# Tuning an antibody against a Pasteurellaceae toxin

The target was a toxin from Pasteurellaceae, or possibly one domain of it: MYKLSAQALRDQEKLFRYSISQFGVQQTESYFADLKHILNLLADFPTMGTSAEYIRGGLRMHTHQSHTIYYRIKADHIFIVRILHNQMNHKRYI

The starting antibody Fv, with each chain numbered sequentially: VH: QVQLQESGPGLVKPSQTLSLTCSFSGFSRSLREAGFGWIRQPSGKGLEWLAHISGDDDKDYNPSLKSRLTISKDTSKNQVSLKITSVTAADTAVYFCAREIFFINVPLSWGQGTLVTVSS VL: DIQMTQSTSSLSASVGDRVTITCRASQSVGKYLNWYQQKPGKAVKLLIYWLDLMQSGVPSRFSGSGSGTDYTLTISSLQQEDFATYFCQQDYSDSLTFGQGTKLEIK

Predicted complex (target, then binder):
């Protein structure tokens, strides 16, 4: 089980809008289906990501294609903090 | 491309249950993840959203009709169904099903609609 | 429920005209505003979604805009095939609602 932060929800909406404009609906739907699958995998296996302690204590990350998912492990779920393009300065936006 | 075809009884008597079926086809693996909706249009009037079902079987209903609506999906038959109980003349309309864009609940592909008349 | 109001039920225009169809929400729906075209005997067609995203195959003469509670669909130079009924629709809430429709007719 995973929960998205308000900022992570906005990150997904920005990604969706960008992807539609660049690749169209069909490719965007495929990418977002894959992203949902990865989020579920991270929820099932929270330690499969790597440490992002160099950004903030307790933070973990997992890179999927051109984006990195930042999350925290909670008692009964993972909390998705941000979903950022790999070319961004992630420390500035976390 | 996704193809959608509504099927319904044409004529239903008041107080009965209206059952509608939407058959869908297409070569897209994302169809199992897509949401579907039902929308109706009474003659000469606007569009009224009825219900939504997601790929995860989460359901939302029009609040004013919720007690009478049941949406379901059978992926093995490529069908989405809607039941409306205790129908009246106010339920006479053309009924549409629509496939929604995955991730957002925007009706993208609509069927041609099926007319249902509620009459004695 | 968020009520969507298209105060103009019918609008007459000529080929080549710039046409604006308006829609008002009972509260702000942000960018979660969509536009549909309906012609007799044809499937309902999504034109624009999330305020200003153009659906594939929609001519560039169509555009969407708005802020607050006021939203517009604009056709920059009306063509013969654009005579139809247009609906706005919000998907901000879990309960989707449509405007009443604006029928665009030949003048």
């Amino acid at each position: 089980m995973y929960k998205l932060s308000a900022q992570a929800l906005r990150d997904q909406e920005k990604l969706f809008r960008y992807s539609i404009s660049q690749f169209g609906v069909q490719q965007t739907e495929s990418y977002f289906a894959d992203l949902k699958h990865i989020l579920n995998l991270l929820a099932d296996f929270p330690t499969m990501g790597t440490s992002a302690e160099y950004i903030r204590g307790g933070l973990r990350m997992h890179t999927h294609q051109s984006h990195t998912i930042y999350y925290r492990i909670k008692a009964d779920h993972i909390f998705i903090v941000r979903i950022l393009h790999n070319q961004m300065n992630h420390k500035r936006y976390i | 491309q996704v193809q959608l075809q509504e099927s319904g009884p044409g004529l239903v008597k008041p107080s009965q249950t209206l059952s509608l079926t939407c058959s869908f086809s297409g070569f897209s693996r994302s169809l199992r993840e897509a949401g579907f909706g039902w929308i109706r249009q009474p003659s000469g009037k606007g569009l009224e959203w009825l219900a939504h079902i997601s790929g995860d079987d989460d359901k939302d209903y029009n609040p004013s009709l919720k007690s009478r609506l049941t949406i379901s999906k059978d992926t093995s038959k490529n069908q989405v169904s809607l039941k409306i109980t205790s129908v009246t003349a106010a339920d006479t309309a053309v009924y549409f099903c629509a496939r929604e864009i995955f991730f957002i609940n925007v009706p993208l592909s609509w069927g041609q609609g099926t007319l249902v008349t509620v009459s004695s | 429920d968020i009520q969507m109001t298209q105060s103009t039920s019918s609008l007459s225009a000529s080929v080549g005209d710039r046409v604006t169809i308006t829609c008002r929400a009972s509260q702000s729906v942000g960018k979660y505003l969509n536009w549909y075209q309906q012609k007799p005997g044809k499937a309902v067609k999504l034109l624009i979604y999330w305020l200003d995203l153009m659906q594939s195959g929609v001519p560039s003469r169509f555009s969407g805009s708005g802020s607050g509670t006021d939203y517009t669909l604009t056709i920059s130079s009306l063509q013969q095939e654009d005579f139809a009924t247009y609906f706005c629709q919000q998907d901000y809430s879990d309960s989707l609602t449509f405007g009443q429709g604006t029928k665009l007719e030949i003048k």

Nothing here was measured in an experiment; all structures and binding effects are computational predictions.

## The rim around target R17 and I20

The first design made two substitutions, heavy S30A and light W50L, and predicted binding went up. In CDR-H1, alanine settled against target E29, which serine had only grazed. In CDR-L2, leucine kept tryptophan's contact with target F16 and the backbone hydrogen bond to R17, but no longer reached E13. Heavy E33 also gained contact with target A33. Either substitution could explain the gain, and both entered the template, the best design so far and the basis for the next.

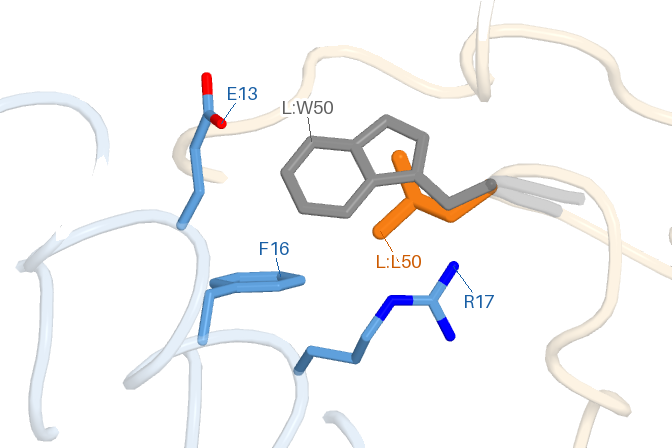
Light W50L beside target E13, F16 and R17, with the old side chain gray, the new one orange and the target residues blue. Each close-up shows one of several predicted models, with close polar atoms joined by dashes; the description keeps to bonds found in a majority of the models.

With heavy F103V and L108K plus light K31H and Y49M, modelled binding suffered. Heavy K108 and light M49 made firmer contact with target V25 and I20, respectively. However, heavy V103 fell short of target Q12, which the phenylalanine ring had reached, and light L53 came away from target R17. Those losses may have outweighed the gains, and the template stayed as it was.

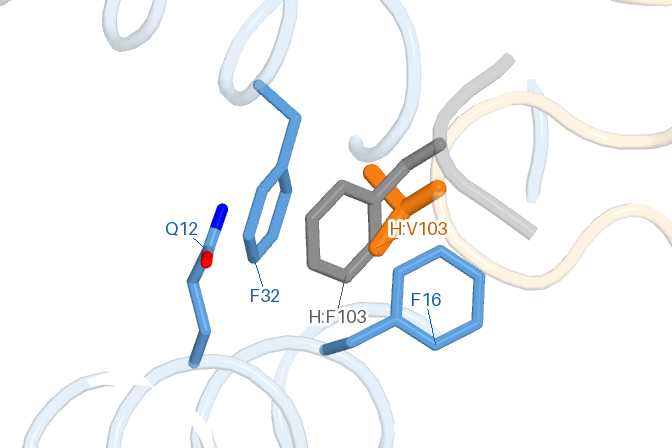
Heavy F103V with target Q12, F16 and F32.

Next came heavy I104L and light Y49V, and predicted affinity worsened sharply. Leucine still lay against target F16, while the light-chain valine brushed target I20 and lost tyrosine's faint contact with V25. Heavy E33 also left target A33. These modest shifts hardly explained so large a drop, and neither substitution was kept.

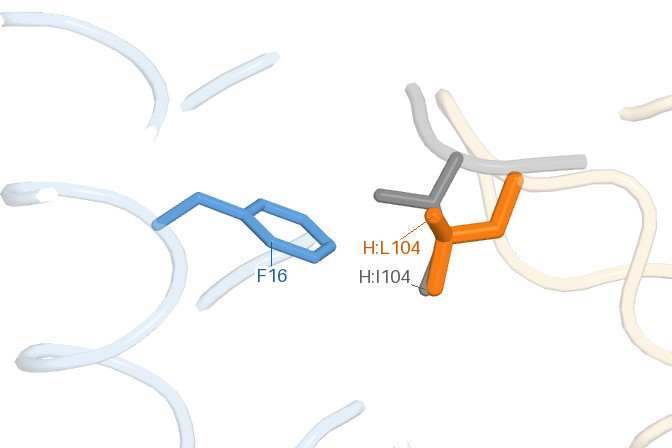
Heavy I104L next to target F16.

## The charges at target E29 and K36

With heavy E33D and I101K, the antibody was predicted to rank far below the template. Heavy E33 had formed a salt bridge with target K36, and heavy I101 had rested on target V25 and E29. The variant could not be placed reliably, so its contacts were unknown. Aspartate may have been too short for the bridge, or lysine may have brought a charge where a branched hydrocarbon fitted better.

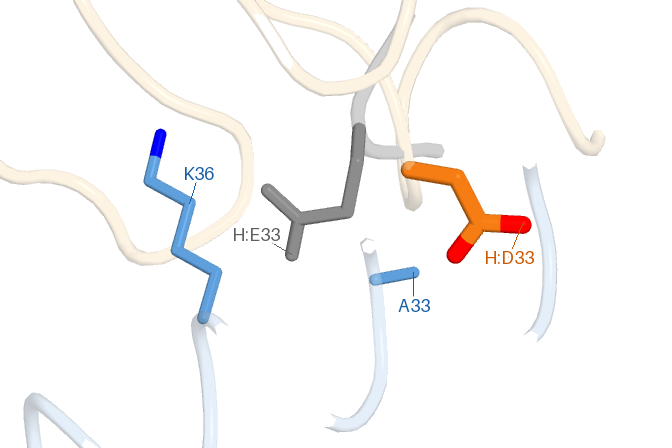
Heavy E33D with target A33 and K36.

Heavy E33Q and R99Y sent computed binding steeply down. Together they removed the charges behind two salt bridges, from heavy E33 to target K36 and from heavy R99 to target E29. Again no dependable complex emerged. Losing those pairings was a plausible cause, though their shares could not be separated.

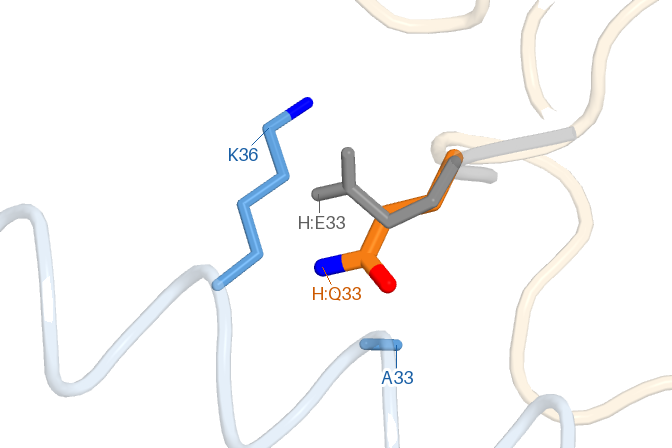
Heavy E33Q laid onto the earlier design's pose, beside target A33 and K36.

As for heavy A30P, G55S and P107L with light K31I, predicted binding declined. Heavy S55 gained a hydrogen bond to target K36, but heavy E33 lost its salt bridge to the same lysine, possibly a poor exchange. Heavy P30 also gave up alanine's contact with target E29. Heavy L107 made no lasting contact, and light I31 only skimmed target R17, as lysine had.

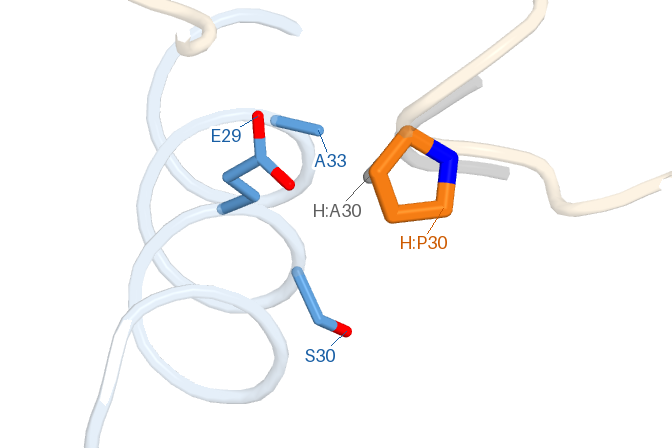
Heavy A30P near target E29, S30 and A33.

Heavy E33W and light D52V followed, and expected affinity fell a long way. Tryptophan lay against target A33 and K36 but could not replace glutamate's charge, while valine abolished the salt bridge from light D52 to target R17. CDR-H3 contacts shifted too, with heavy I104 leaving target F16. Hydrophobic side chains seemed poor replacements for acids facing basic residues. None of the designs in this section was carried forward.

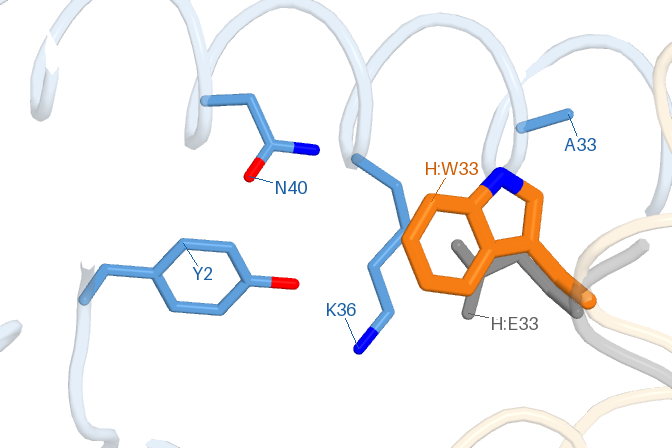
Heavy E33W with target Y2, A33, K36 and N40, the old binder laid onto the new pose.

## The light chain at target E13 and I20

With light Y32K and Y49L, the antibody ranked above the template in predicted binding. Light Y32 had been only just within reach of target E13, whereas lysine formed a salt bridge with it. At framework position 49, leucine nestled against target I20, replacing a glancing tyrosine contact with a natural pairing of aliphatic side chains. Light K31 also settled against target R17. Any of these might have helped, and both substitutions joined the template.

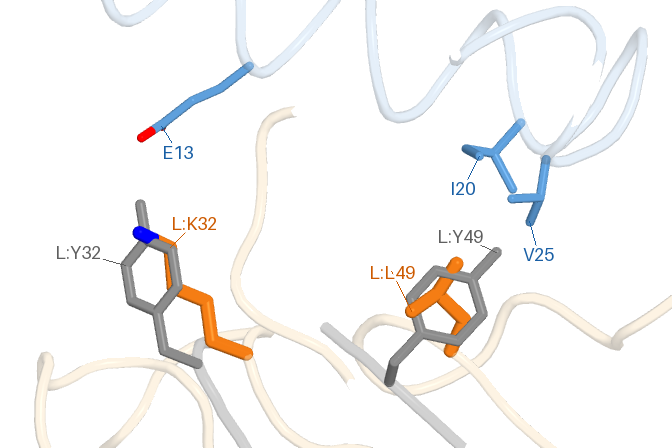
Light Y49L and Y32K with target E13, I20 and V25.

## CDR-H3 and its neighbours around target F16 and F32

Heavy F102K and F103H, together with light K32N and L53Y, drove predicted binding far down. The two phenylalanines had covered a broad target surface: heavy F102 met E29, F32, A33 and K36, and heavy F103 met Q12, F16 and F32. The variant had no trustworthy placement. Making both positions polar probably hurt, but the design also removed the lysine paired with target E13 and enlarged the residue beside target R17 and I20. It was set aside.

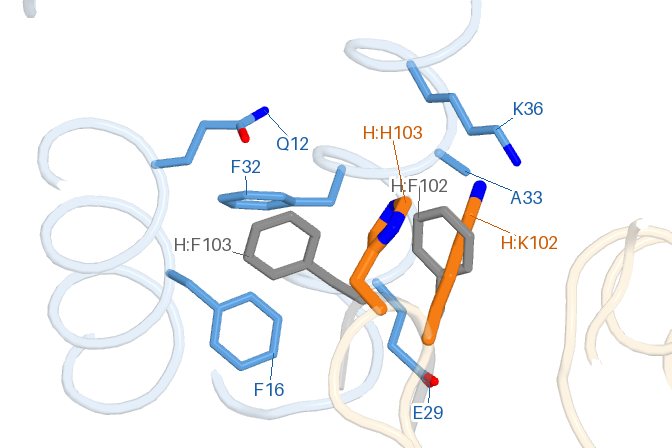
Heavy F102K and F103H laid onto the earlier design's pose, with target Q12, F16, E29, F32, A33 and K36.

For heavy E33D with light L49V, modelled binding was essentially unaffected, and the template stood. Aspartate lost the salt bridge to target K36, and valine only grazed target I20 and V25. Both contacts could apparently loosen at little cost. That cast suspicion on heavy I101K and I104L, the earlier companions of this aspartate and valine, although the template had changed since then.

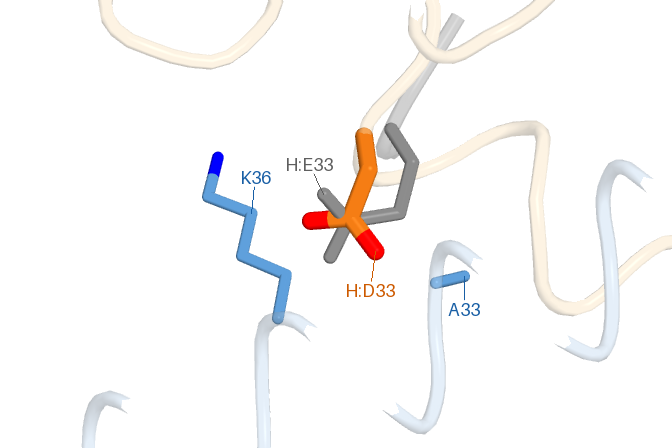
Heavy E33D beside target A33 and K36.

The next design carried heavy R29T, F102Y, F103Q and I104W, and predicted affinity worsened greatly. Heavy Y102 kept most of phenylalanine's contacts, and heavy W104 still met target F16. Heavy Q103, however, lost target Q12 and F16 and scarcely reached F32, suggesting that a polar amide suited this aromatic patch badly. The salt bridges from heavy R29 to target D34 and from heavy E33 to target K36 vanished as well. Nothing was retained.

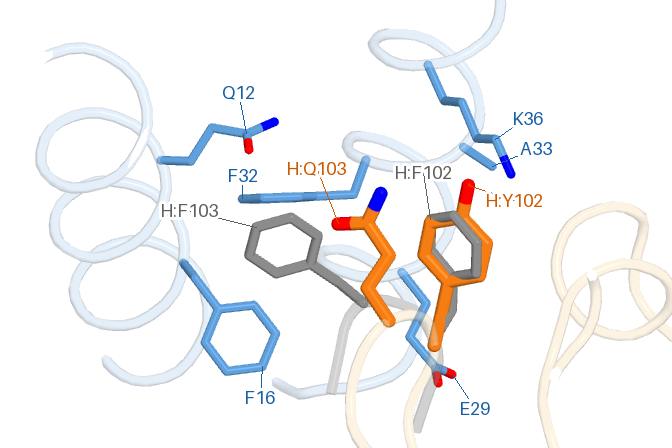
Heavy F102Y and F103Q with target Q12, F16, E29, F32, A33 and K36.

With heavy F103L and light K31Q, the antibody was expected to bind about as well as the template, which stayed in place. Leucine reached target Q12, F16 and F32 just as phenylalanine had, so a large enough hydrophobic side chain might serve without a ring. Glutamine kept contact with target R17 and removed the positive charge beside it, while light L50 slipped off target F16.

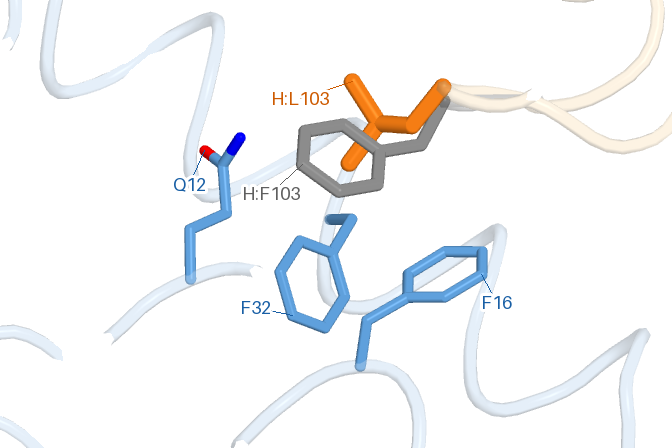
Heavy F103L among target Q12, F16 and F32.

Light K31F and L50W left computed binding roughly flat and were not adopted. Phenylalanine lay against target R17 without lysine's like charge. Tryptophan touched target F16 and R17, but the backbone hydrogen bond to R17 was lost. Once more, a design that relieved the apparent repulsion at light position 31 showed no net benefit.

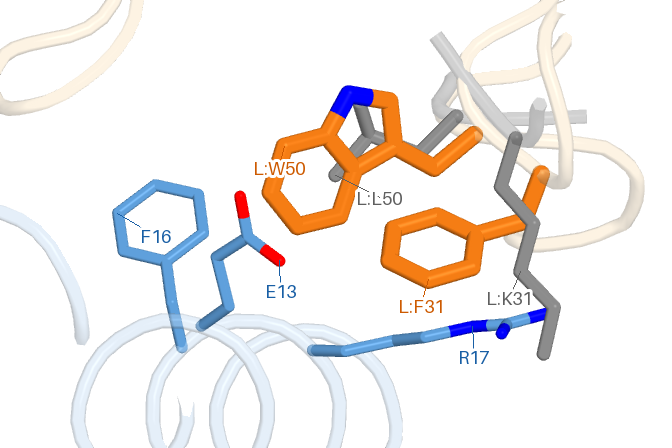
Light L50W and K31F with target E13, F16 and R17.

When heavy I101K, F102K and F103M were combined with light L53E, predicted binding suffered badly, and the template was kept. Charges replaced the hydrophobic residues that had covered target V25 and F32 from the heavy chain and target I20 from the light chain. Burying charge against such surfaces is usually costly, but no reliable bound structure was available to check that explanation.

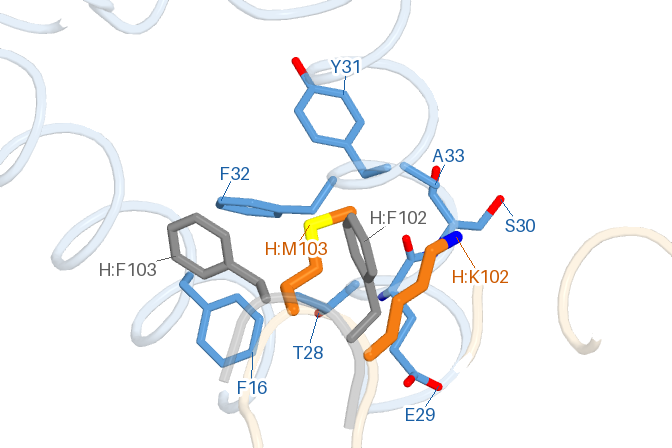
Heavy F102K and F103M laid onto the earlier design's pose, near target F16, E29, F32 and A33.

Heavy E100N, F102H, F103N and I104L came next, and modelled affinity dropped steeply. Heavy H102 preserved the backbone hydrogen bond to target E29 but lost A33 and K36, and heavy N103 retained only a trace of contact with target F32. Heavy positions 100 and 104 kept their contacts, while heavy E33 lost its salt bridge. The backbone bond seemed insufficient without the hydrophobic cover around it, and the design was dropped.

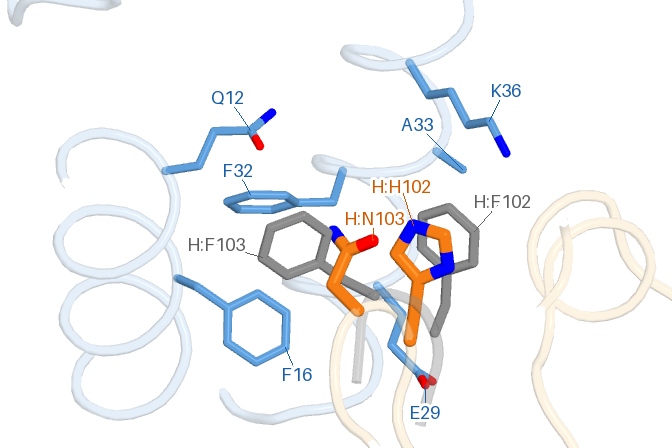
Heavy F102H and F103N with target Q12, F16, E29, F32, A33 and K36.

## Light position 50 and target E13, F16 and R17

With heavy L31T and D60Y plus light L50W and L96K, the antibody was predicted to outrank the template. Only light position 50 made steady contact with the target. Its broad indole added packing against target E13 and R17 while keeping F16 and the backbone hydrogen bond. That may have helped, but the same substitution had brought no gain alongside light K31F, so indirect effects of the other three remained possible. All four entered the template.

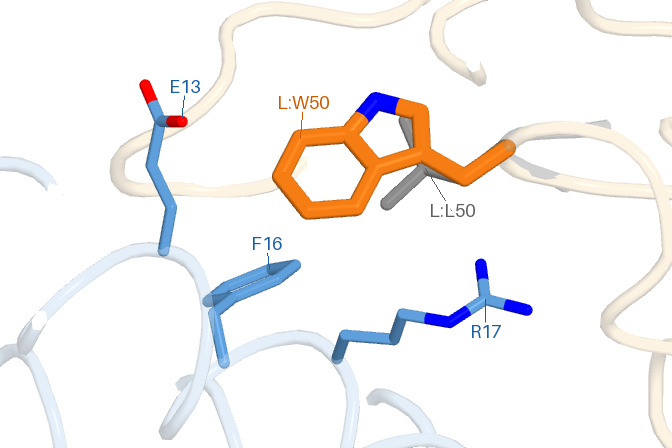
Light L50W beside target E13, F16 and R17.

Heavy I104F with light W50L took predicted binding far down, and neither was kept. Leucine surrendered the packing against target E13 and R17, while heavy F104 stayed on target F16 and, along with heavy F103, reached target E13. Since light L50 had served in earlier templates, a bulky ring at heavy position 104 was a reasonable suspect, though the contacts did not settle it.

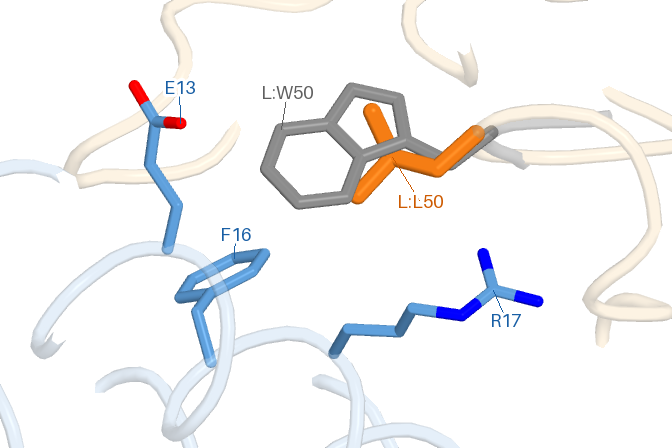
Light W50L beside target E13, F16 and R17.

## The whole interface

The best design overall carried heavy S30A, L31T and D60Y with light Y32K, Y49L and L96K, and had its original light W50 back. It was predicted to bind far better than the start.

Its sequence: VH: QVQLQESGPGLVKPSQTLSLTCSFSGFSRATREAGFGWIRQPSGKGLEWLAHISGDDDKYYNPSLKSRLTISKDTSKNQVSLKITSVTAADTAVYFCAREIFFINVPLSWGQGTLVTVSS VL: DIQMTQSTSSLSASVGDRVTITCRASQSVGKKLNWYQQKPGKAVKLLILWLDLMQSGVPSRFSGSGSGTDYTLTISSLQQEDFATYFCQQDYSDSKTFGQGTKLEIK

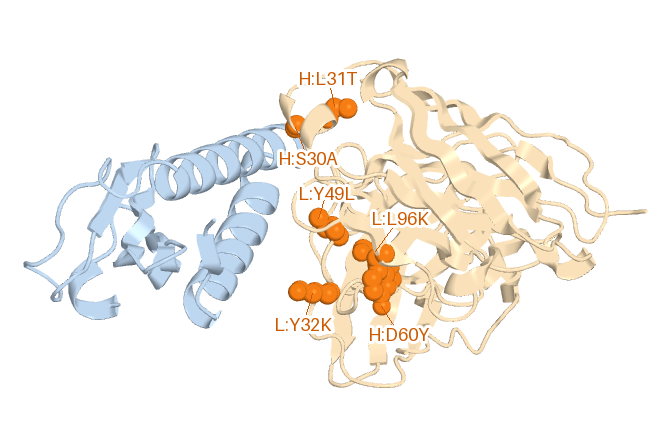
The final complex, with the target pale blue, the antibody pale orange and the side chains that differ from the start as orange spheres.

The predictions favored a hydrophobic CDR-H3 over target F16, F32 and their neighbours: isoleucine at heavy 101, phenylalanine at 102, phenylalanine or leucine at 103, and isoleucine at 104. Every design that put polar or charged residues at heavy 101 to 103, or replaced heavy I104, fared far worse, though always in company with other substitutions.

Around that core, they favored opposite charges: heavy R99 facing target E29, heavy E33 and D56 facing target K36, light K32 facing target E13, and light D52 facing target R17. Aspartate was tolerated at heavy 33, but designs that neutralized these partners lost ground, and heavy D56 went untested. At the rim, the preferred combination had a small alanine at heavy 30, leucines at light 49 and 53 against target I20, and tryptophan at light 50, where leucine was also workable. The changes to avoid, by these predictions, were making the hydrophobic core polar and trading the surrounding salt bridges for bulk.